# Fitting a minibinder to the phenazine biosynthesis protein PhzF

The site on bacterial PhzF poses a mixed chemical problem. Built largely from loops, it sets aromatic and aliphatic surfaces beside charged side chains and exposed backbone, so a binder must cover the greasy patches without stranding polar groups. All structures and binding outcomes here are computational predictions, not measurements, and would need testing by experiment.

Target sequence: MSSSYEFVQLDVFTRTPLTGNPLAIFTDARGLSDQQMQALAREMNLSETTFILPREPQVEAQEGKRVRIFTVTEELPFAGHPTLGTALYLHSTAASGTDEIVLDLNVGKIGVRFSTDSNHRSNRVAGDVFGEMRQRDPEFGPTLPPDQVASALGSEEIAAEWPSQIVSTGLPFAIVPIRDSKSLANLKPDLARVGALLEGTGAHFCYFISPERQSRLEVRARMFFYGGEDPATGSAAGCAISWMVQHGVAKSDEQVLIYQGVEARRPSEIFVRATRDGEKVTNIRVGGYAVEVLRGTVSLEK

Starting binder, 75 residues: GESPVSEYAAELRAAAKNLDPDDREDVRKFFEQMFKLFQKALKSSGPDDPEVQRAMMRIYERLYSSFNLFVPQDQ

Here is the predicted structure of the unmutated complex.
Amino acid sequence: MSSSYEFVQLDVFTRTPLTGNPLAIFTDARGLSDQQMQALAREMNLSETTFILPREPQVEAQEGKRVRIFTVTEELPFAGHPTLGTALYLHSTAASGTDEIVLDLNVGKIGVRFSTDSNHRSNRVAGDVFGEMRQRDPEFGPTLPPDQVASALGSEEIAAEWPSQIVSTGLPFAIVPIRDSKSLANLKPDLARVGALLEGTGAHFCYFISPERQSRLEVRARMFFYGGEDPATGSAAGCAISWMVQHGVAKSDEQVLIYQGVEARRPSEIFVRATRDGEKVTNIRVGGYAVEVLRGTVSLEK
Amino acid sequence: GESPVSEYAAELRAAAKNLDPDDREDVRKFFEQMFKLFQKALKSSGPDDPEVQRAMMRIYERLYSSFNLFVPQDQ
Repeated sequence: MSSSYEFVQLDVFTRTPLTGNPLAIFTDARGLSDQQMQALAREMNLSETTFILPREPQVEAQEGKRVRIFTVTEELPFAGHPTLGTALYLHSTAASGTDEIVLDLNVGKIGVRFSTDSNHRSNRVAGDVFGEMRQRDPEFGPTLPPDQVASALGSEEIAAEWPSQIVSTGLPFAIVPIRDSKSLANLKPDLARVGALLEGTGAHFCYFISPERQSRLEVRARMFFYGGEDPATGSAAGCAISWMVQHGVAKSDEQVLIYQGVEARRPSEIFVRATRDGEKVTNIRVGGYAVEVLRGTVSLEK
Repeated sequence: GESPVSEYAAELRAAAKNLDPDDREDVRKFFEQMFKLFQKALKSSGPDDPEVQRAMMRIYERLYSSFNLFVPQDQ
């Protein structure tokens, strides 16, 4: 006996197909074993694949929408763009007027809030619904000496009028301002030297930012991991907007667009904003769009 | 014999079961534990497959890059 399993593929943190961060979503995965979900994630061969497991309406009202997340090798307890993308998919199938979806992940629950640019809705993710997630209020850690940062990067291209600083909205990142987008595009950090720079700070990674088009509302960013450059890093983007508001680079409650992943050939759009409340920065928001690029069906023996 | 990826995944699942994402010390300990396992996997003298090493690096990096979006503000 064989069963049929439908999936959609989205590009997340983008309104334009073939950019952003791809995600496959199996839209009703009831009946799949753990081994089968892992094998399907391997078959899809994307960074992550999600599996929606529908439950009784009263359970979902109390517990949220059950979702499991797999890389090609192992299941993850939580994820970034897969959470946003799966919530946007679920919103596209939800009753009119839904303004939040809560996902029930292995480690806990996460809410995604929505808004739309249009009165007309479709049953597919079409790049016209904005999904937004909150982060904790930031903790501002130590600044990094400009000469040590420049030495670790092998470059004098930092924007030394602004501090490179450890900022955490959960886990810390070193926010490192770079003079301009051309300098950022040419950046080739030595990750071992970056690791040495960050020793003792609590942060393991830098998030490099620069102006885009001489606008405080548009920023370019890059994130380098040992496994490769990340096209979109929402966790660090929340730290970055906190830093920008704290230092007066961005104003309270102004939405800033971060372009990331350009150099990785997956340009992505991350929308951020934060509130200045006296001397504190609060209300950290990170969001984006997604767009469906394909649908399919997989048949498996049971 | 289990592979380094399989062992890391089992330890990740066990650690994640007890993680309270609202407890800053729990979070710190979780990521310190994961980082140590990642370093152990990189230094393992077992099957030293570059593809296996890349997979394990990506697991840690995906978790680190995702955590701040996962932890919602309290009501």

## 1. Y64M/S66K

In the binder's third helix, Tyr64 lay against target Leu171, Phe173, His204 and Phe205, while Ser66 hydrogen-bonded to target Gly80 and Ser235. The modelled interaction got weaker, and the start remained the working design. The binder shifted, with Met64 retaining only target Leu171 and Lys66 finding no stable partner. Lysine may be too long for the serine's niche.

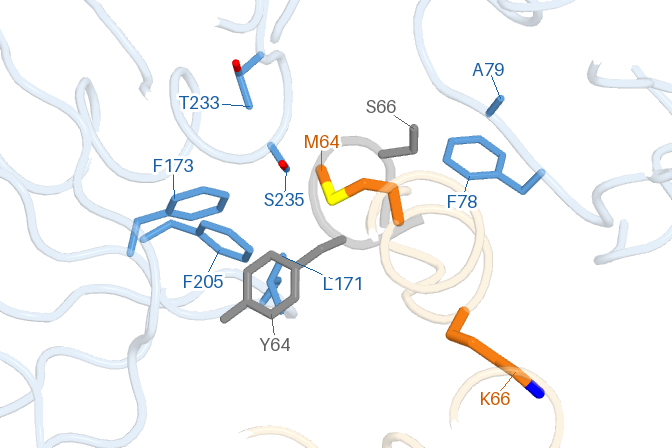
Y64M/S66K near target Ala79, Leu171 and Phe205, with old side chains gray, new ones orange and target residues blue. Throughout, dashed lines are the polar contacts of just the one model drawn; the text goes by what most predictions agree on, which may be fewer bonds.

## 2. D22E/R58K/R62L

Binder Asp22 paired with target Arg136, Arg58 grazed target Gly227, and Arg62 formed salt bridges with target Glu48 and Asp230. This design was predicted to bind much more weakly and was dropped. It could not be placed reliably; leucine's inability to neutralize those acids is a plausible cause.

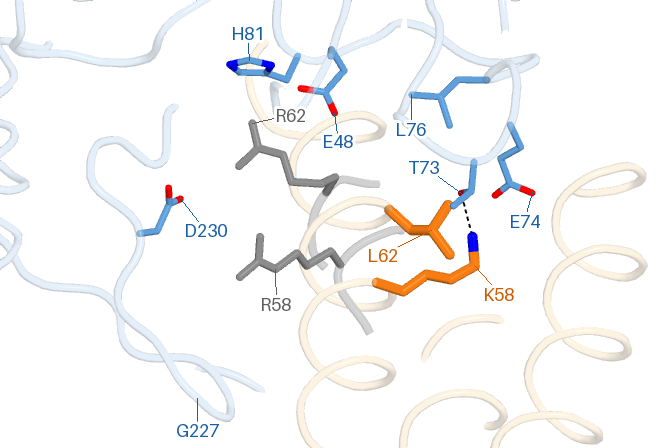
R62L and R58K beside target Glu48, Gly227 and Asp230.

## 3. R13M/Q73S

Arg13, in the binder's first helix, formed a salt bridge with target Glu74, and Gln73, in its tail, touched target Arg134. The predicted effect was negative, so neither mutation was kept. The binding geometry became uncertain, perhaps partly because methionine cannot form that ion pair.

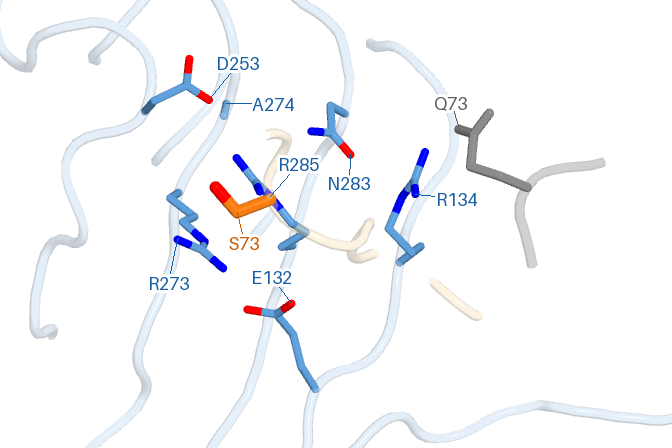
Q73S near target Arg134, with the variant superimposed on the earlier design's pose.

## 4. F31Q/Y64T

Phe31, in the binder's second helix, contacted target Phe78 and Leu171, the latter shared with binder Tyr64. The pair was expected to hurt badly and was discarded. No dependable placement emerged. Introducing polar groups at both positions probably suited this hydrophobic patch poorly.

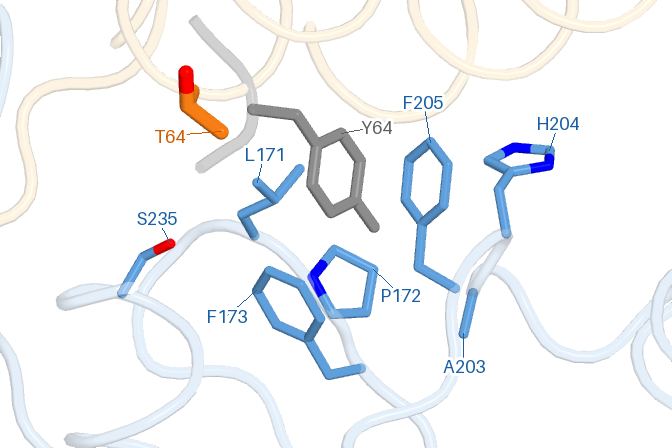
Y64T beside target Leu171, Phe173 and Phe205.

## 5. F31L/F70Y

Binder Phe31 covered target Phe78 and Leu171, while Phe70, just past the third helix, nestled among target Phe78, Leu105, Val107, Gly108 and Ile110. The modelled interaction got much weaker, leaving the working design unchanged. Its orientation was unresolved, so a smaller side chain at 31 and a poorly accommodated hydroxyl at 70 both remain suspects.

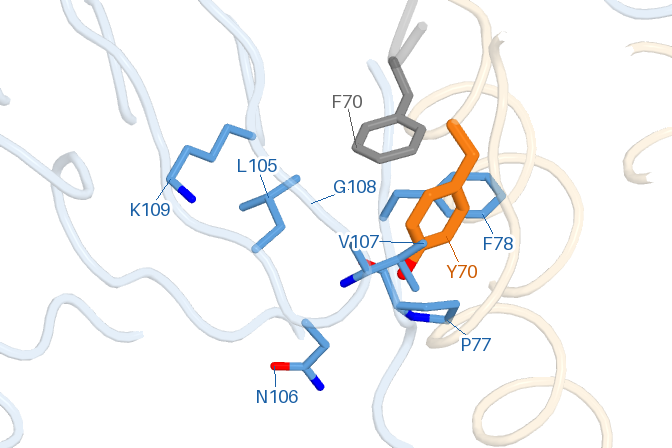
F70Y near target Phe78, Leu105 and Val107, with the variant overlaid on the earlier design's pose.

## 6. P50E/L69F

In the binder's third helix, Pro50 had no lasting target contact, and Leu69 sat against target Gly80, Met133, Gly234 and Val286. Predicted to bind more tightly, this became the working design. Phe69 kept those neighbours and reached target Ile110 and Gln135, although binder Phe70 lost target Leu105. Fuller occupation of the pocket likely helped, but Glu50, still without a partner, may also have contributed.

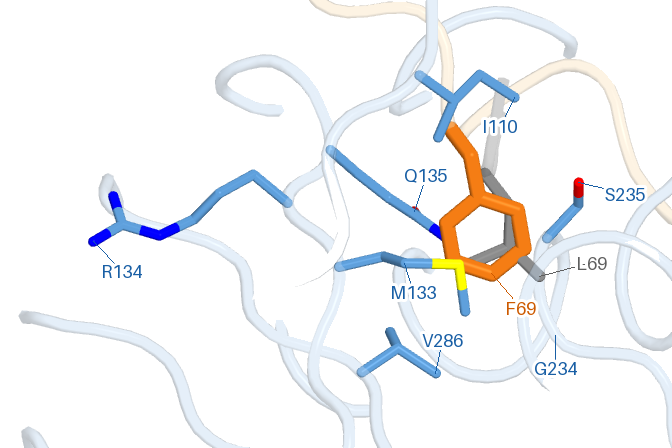
L69F among target Ile110, Met133, Gln135 and Val286.

## 7. Q39K/F67Y

Binder Gln39 made no persistent target contact, whereas Phe67 rested on target Phe78, Gly170 and Leu171. The predicted effect was strongly negative, and both mutations were dropped. No reliable complex was obtained; tyrosine's hydroxyl may be unwelcome in these nonpolar surroundings.

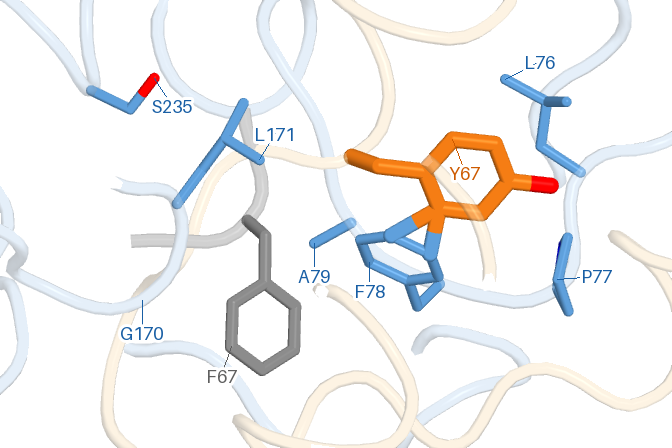
F67Y near target Phe78, Gly170 and Leu171.

## 8. I59T/E61F

Binder Ile59 touched target Leu76, while Glu61 lay against target Phe225 and Tyr226 and hydrogen-bonded to the nearby backbone. The modelled interaction got stronger, and both mutations entered the working design. Phe61 met target Phe205, Met223, Phe225 and Asp230, a mostly hydrophobic setting that plausibly prefers a ring to a carboxylate. Thr59 hydrogen-bonded to target Glu74, which lost its salt bridge with binder Arg13.

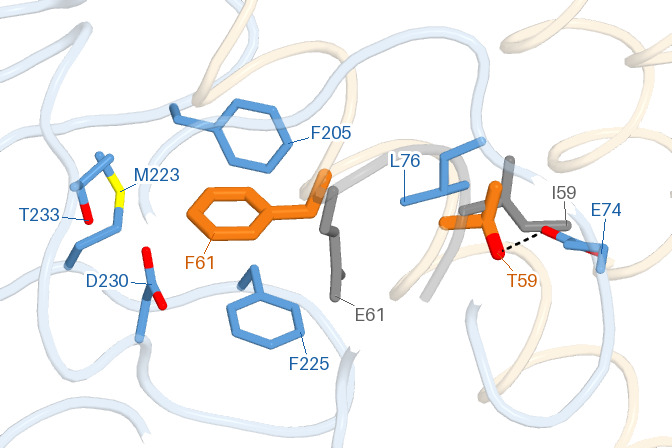
E61F/I59T with target Glu74, Phe205, Met223 and Phe225.

## 9. A9T/Y64S

Binder Ala9 touched target Glu74, and Tyr64 spanned target Leu171, Pro172, Phe173, His204 and Phe205. These mutations were expected to hurt considerably and were not retained. Thr9 kept its neighbour, but Ser64 reached only target Leu171, probably leaving the aromatic surface poorly covered.

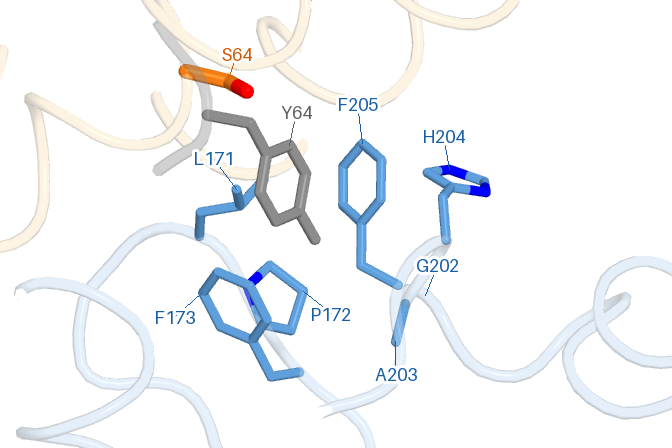
Y64S beside target Leu171, Phe173 and Phe205.

## 10. L19V/F61Y

Leu19, in a binder loop, touched target Val107, while Phe61 occupied the patch around target Phe205 and Met223. The design was predicted to bind more weakly and was set aside. Val19 lost contact, whereas Tyr61 added hydrogen bonds to target Asp230 and Thr233. These may not have repaid the lost packing or the cost of dehydrating a hydroxyl.

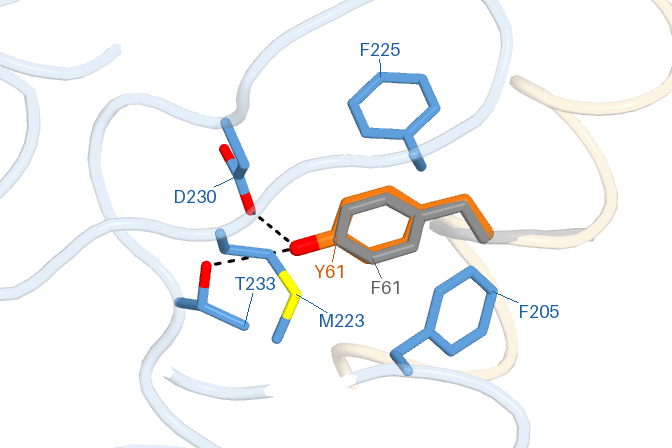
F61Y among target Phe205, Asp230 and Thr233.

## 11. A16V/F31L/Q75K

Binder Ala16 contacted target Pro77, Phe31 touched target Leu171, and the terminal Gln75 met target Arg136 and hydrogen-bonded to Asp137. The modelled interaction got far weaker, so the working design stood. Val16 additionally reached target Val107, Leu31 kept its partner and Lys75 disengaged. Binder Leu12 also left target Pro77, but the contacts hardly explain so large a drop.

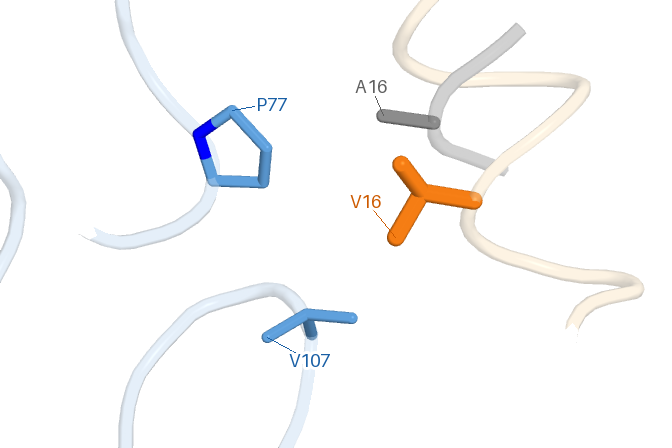
A16V beside target Pro77 and Val107.

## 12. A16W/N68H

Binder Ala16 faced target Pro77, while Asn68, late in the third helix, hydrogen-bonded to target Thr169, Leu171 and Ser235. The predicted effect was sharply negative, and the design was abandoned. Trp16 spread across target Glu75 to Pro77, Asn106 and Val107; His68 gained target Phe173 but lost the bond to Ser235. The added bulk may have displaced neighbours, since binder Leu12 and Phe67 both lost contacts.

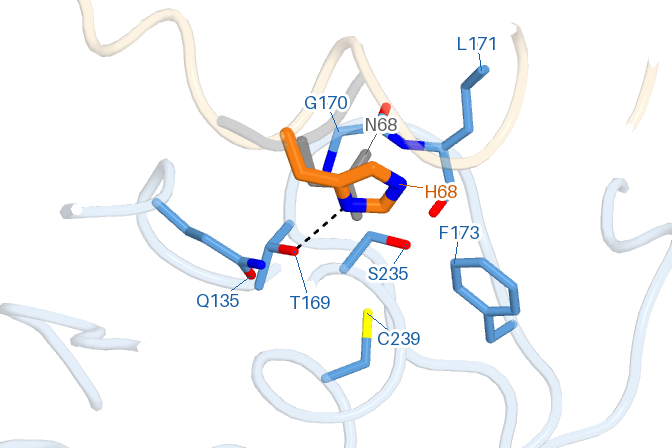
N68H among target Thr169, Leu171, Phe173 and Ser235.

## 13. S66G/N68A/V71E

Binder Ser66 touched target Ala79, Asn68 bonded to target Thr169, Leu171 and Ser235, and Val71 lay against target Arg134 and Gln135. The trio was expected to hurt and was not adopted. Gly66 only skimmed the surface, Ala68 lost the hydrogen bonds, and Glu71 approached target Glu100, where repulsion is likely. Any of these could have contributed.

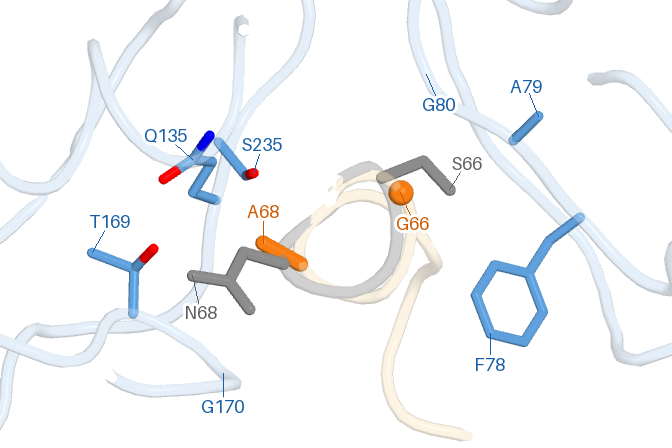
N68A/S66G near target Ala79, Thr169 and Ser235.

## 14. Q53L/Y64V/Q75G

Binder Gln53 had no regular partner, Tyr64 covered the patch around target Phe173, and Gln75 engaged target Arg136 and Asp137. Tighter binding was predicted, making this the working design. Leu53 and binder Glu50 now met target Tyr226, while Gly75 made no lasting contact. Val64 retained target Leu171, Phe173 and Phe205, and its backbone bonded to target Ser235. A compact hydrophobe may therefore suffice here, although position 64 was never changed alone.

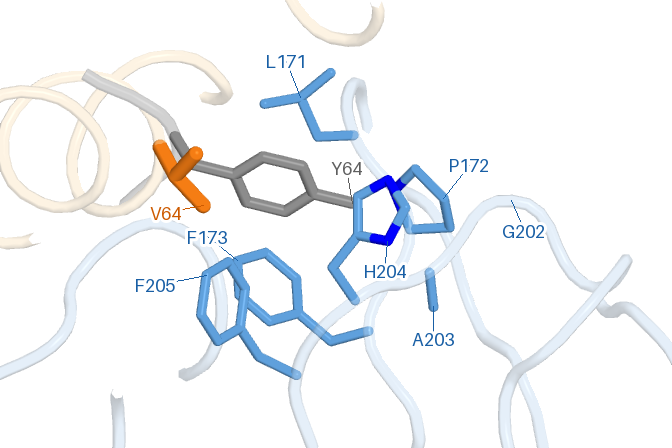
Y64V beside target Leu171, Phe173 and Phe205.

## The resulting binder

Design 14 was the best overall, carrying P50E/Q53L/I59T/E61F/Y64V/L69F/Q75G. It was predicted to bind far more tightly than the start, with a confidently modelled interface.

Final sequence: GESPVSEYAAELRAAAKNLDPDDREDVRKFFEQMFKLFQKALKSSGPDDEEVLRAMMRTYFRLVSSFNFFVPQDG

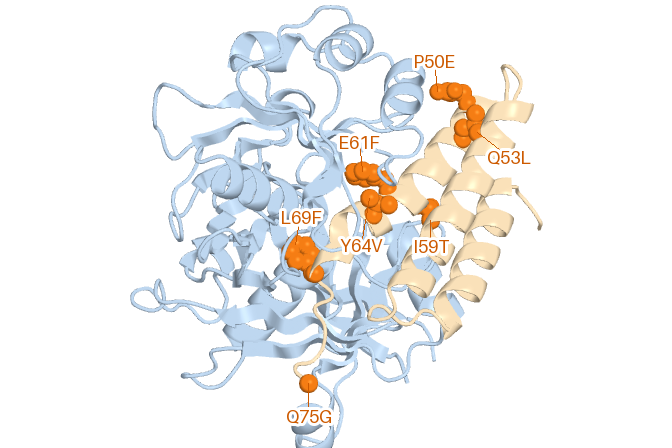
The final complex, with the target pale blue, the binder pale orange and side chains differing from the start as orange spheres.

## What PhzF wants from a binder

Because mutations always came in groups, individual preferences are inferences. The predictions favor an interface carried by the binder's third helix and the loop after it. Phenylalanine suits position 61 against target Phe205 and Met223, position 69 against target Ile110 and Met133, and positions 67 and 70 around target Phe78. Valine or tyrosine at 64 covers target Phe173 and Phe205, while leucine at 53 reaches target Tyr226.

They also favor keeping binder Arg62 opposite target Glu48, Asp22 opposite target Arg136, a small serine at 66, and asparagine at 68 for hydrogen bonding around target Thr169 and Ser235.

On this computed evidence, avoid tyrosine at binder positions 61, 67 and 70, serine, threonine or methionine at 64, extra bulk at 16, and replacing Phe31. Additional contacts alone did not guarantee tighter predicted binding.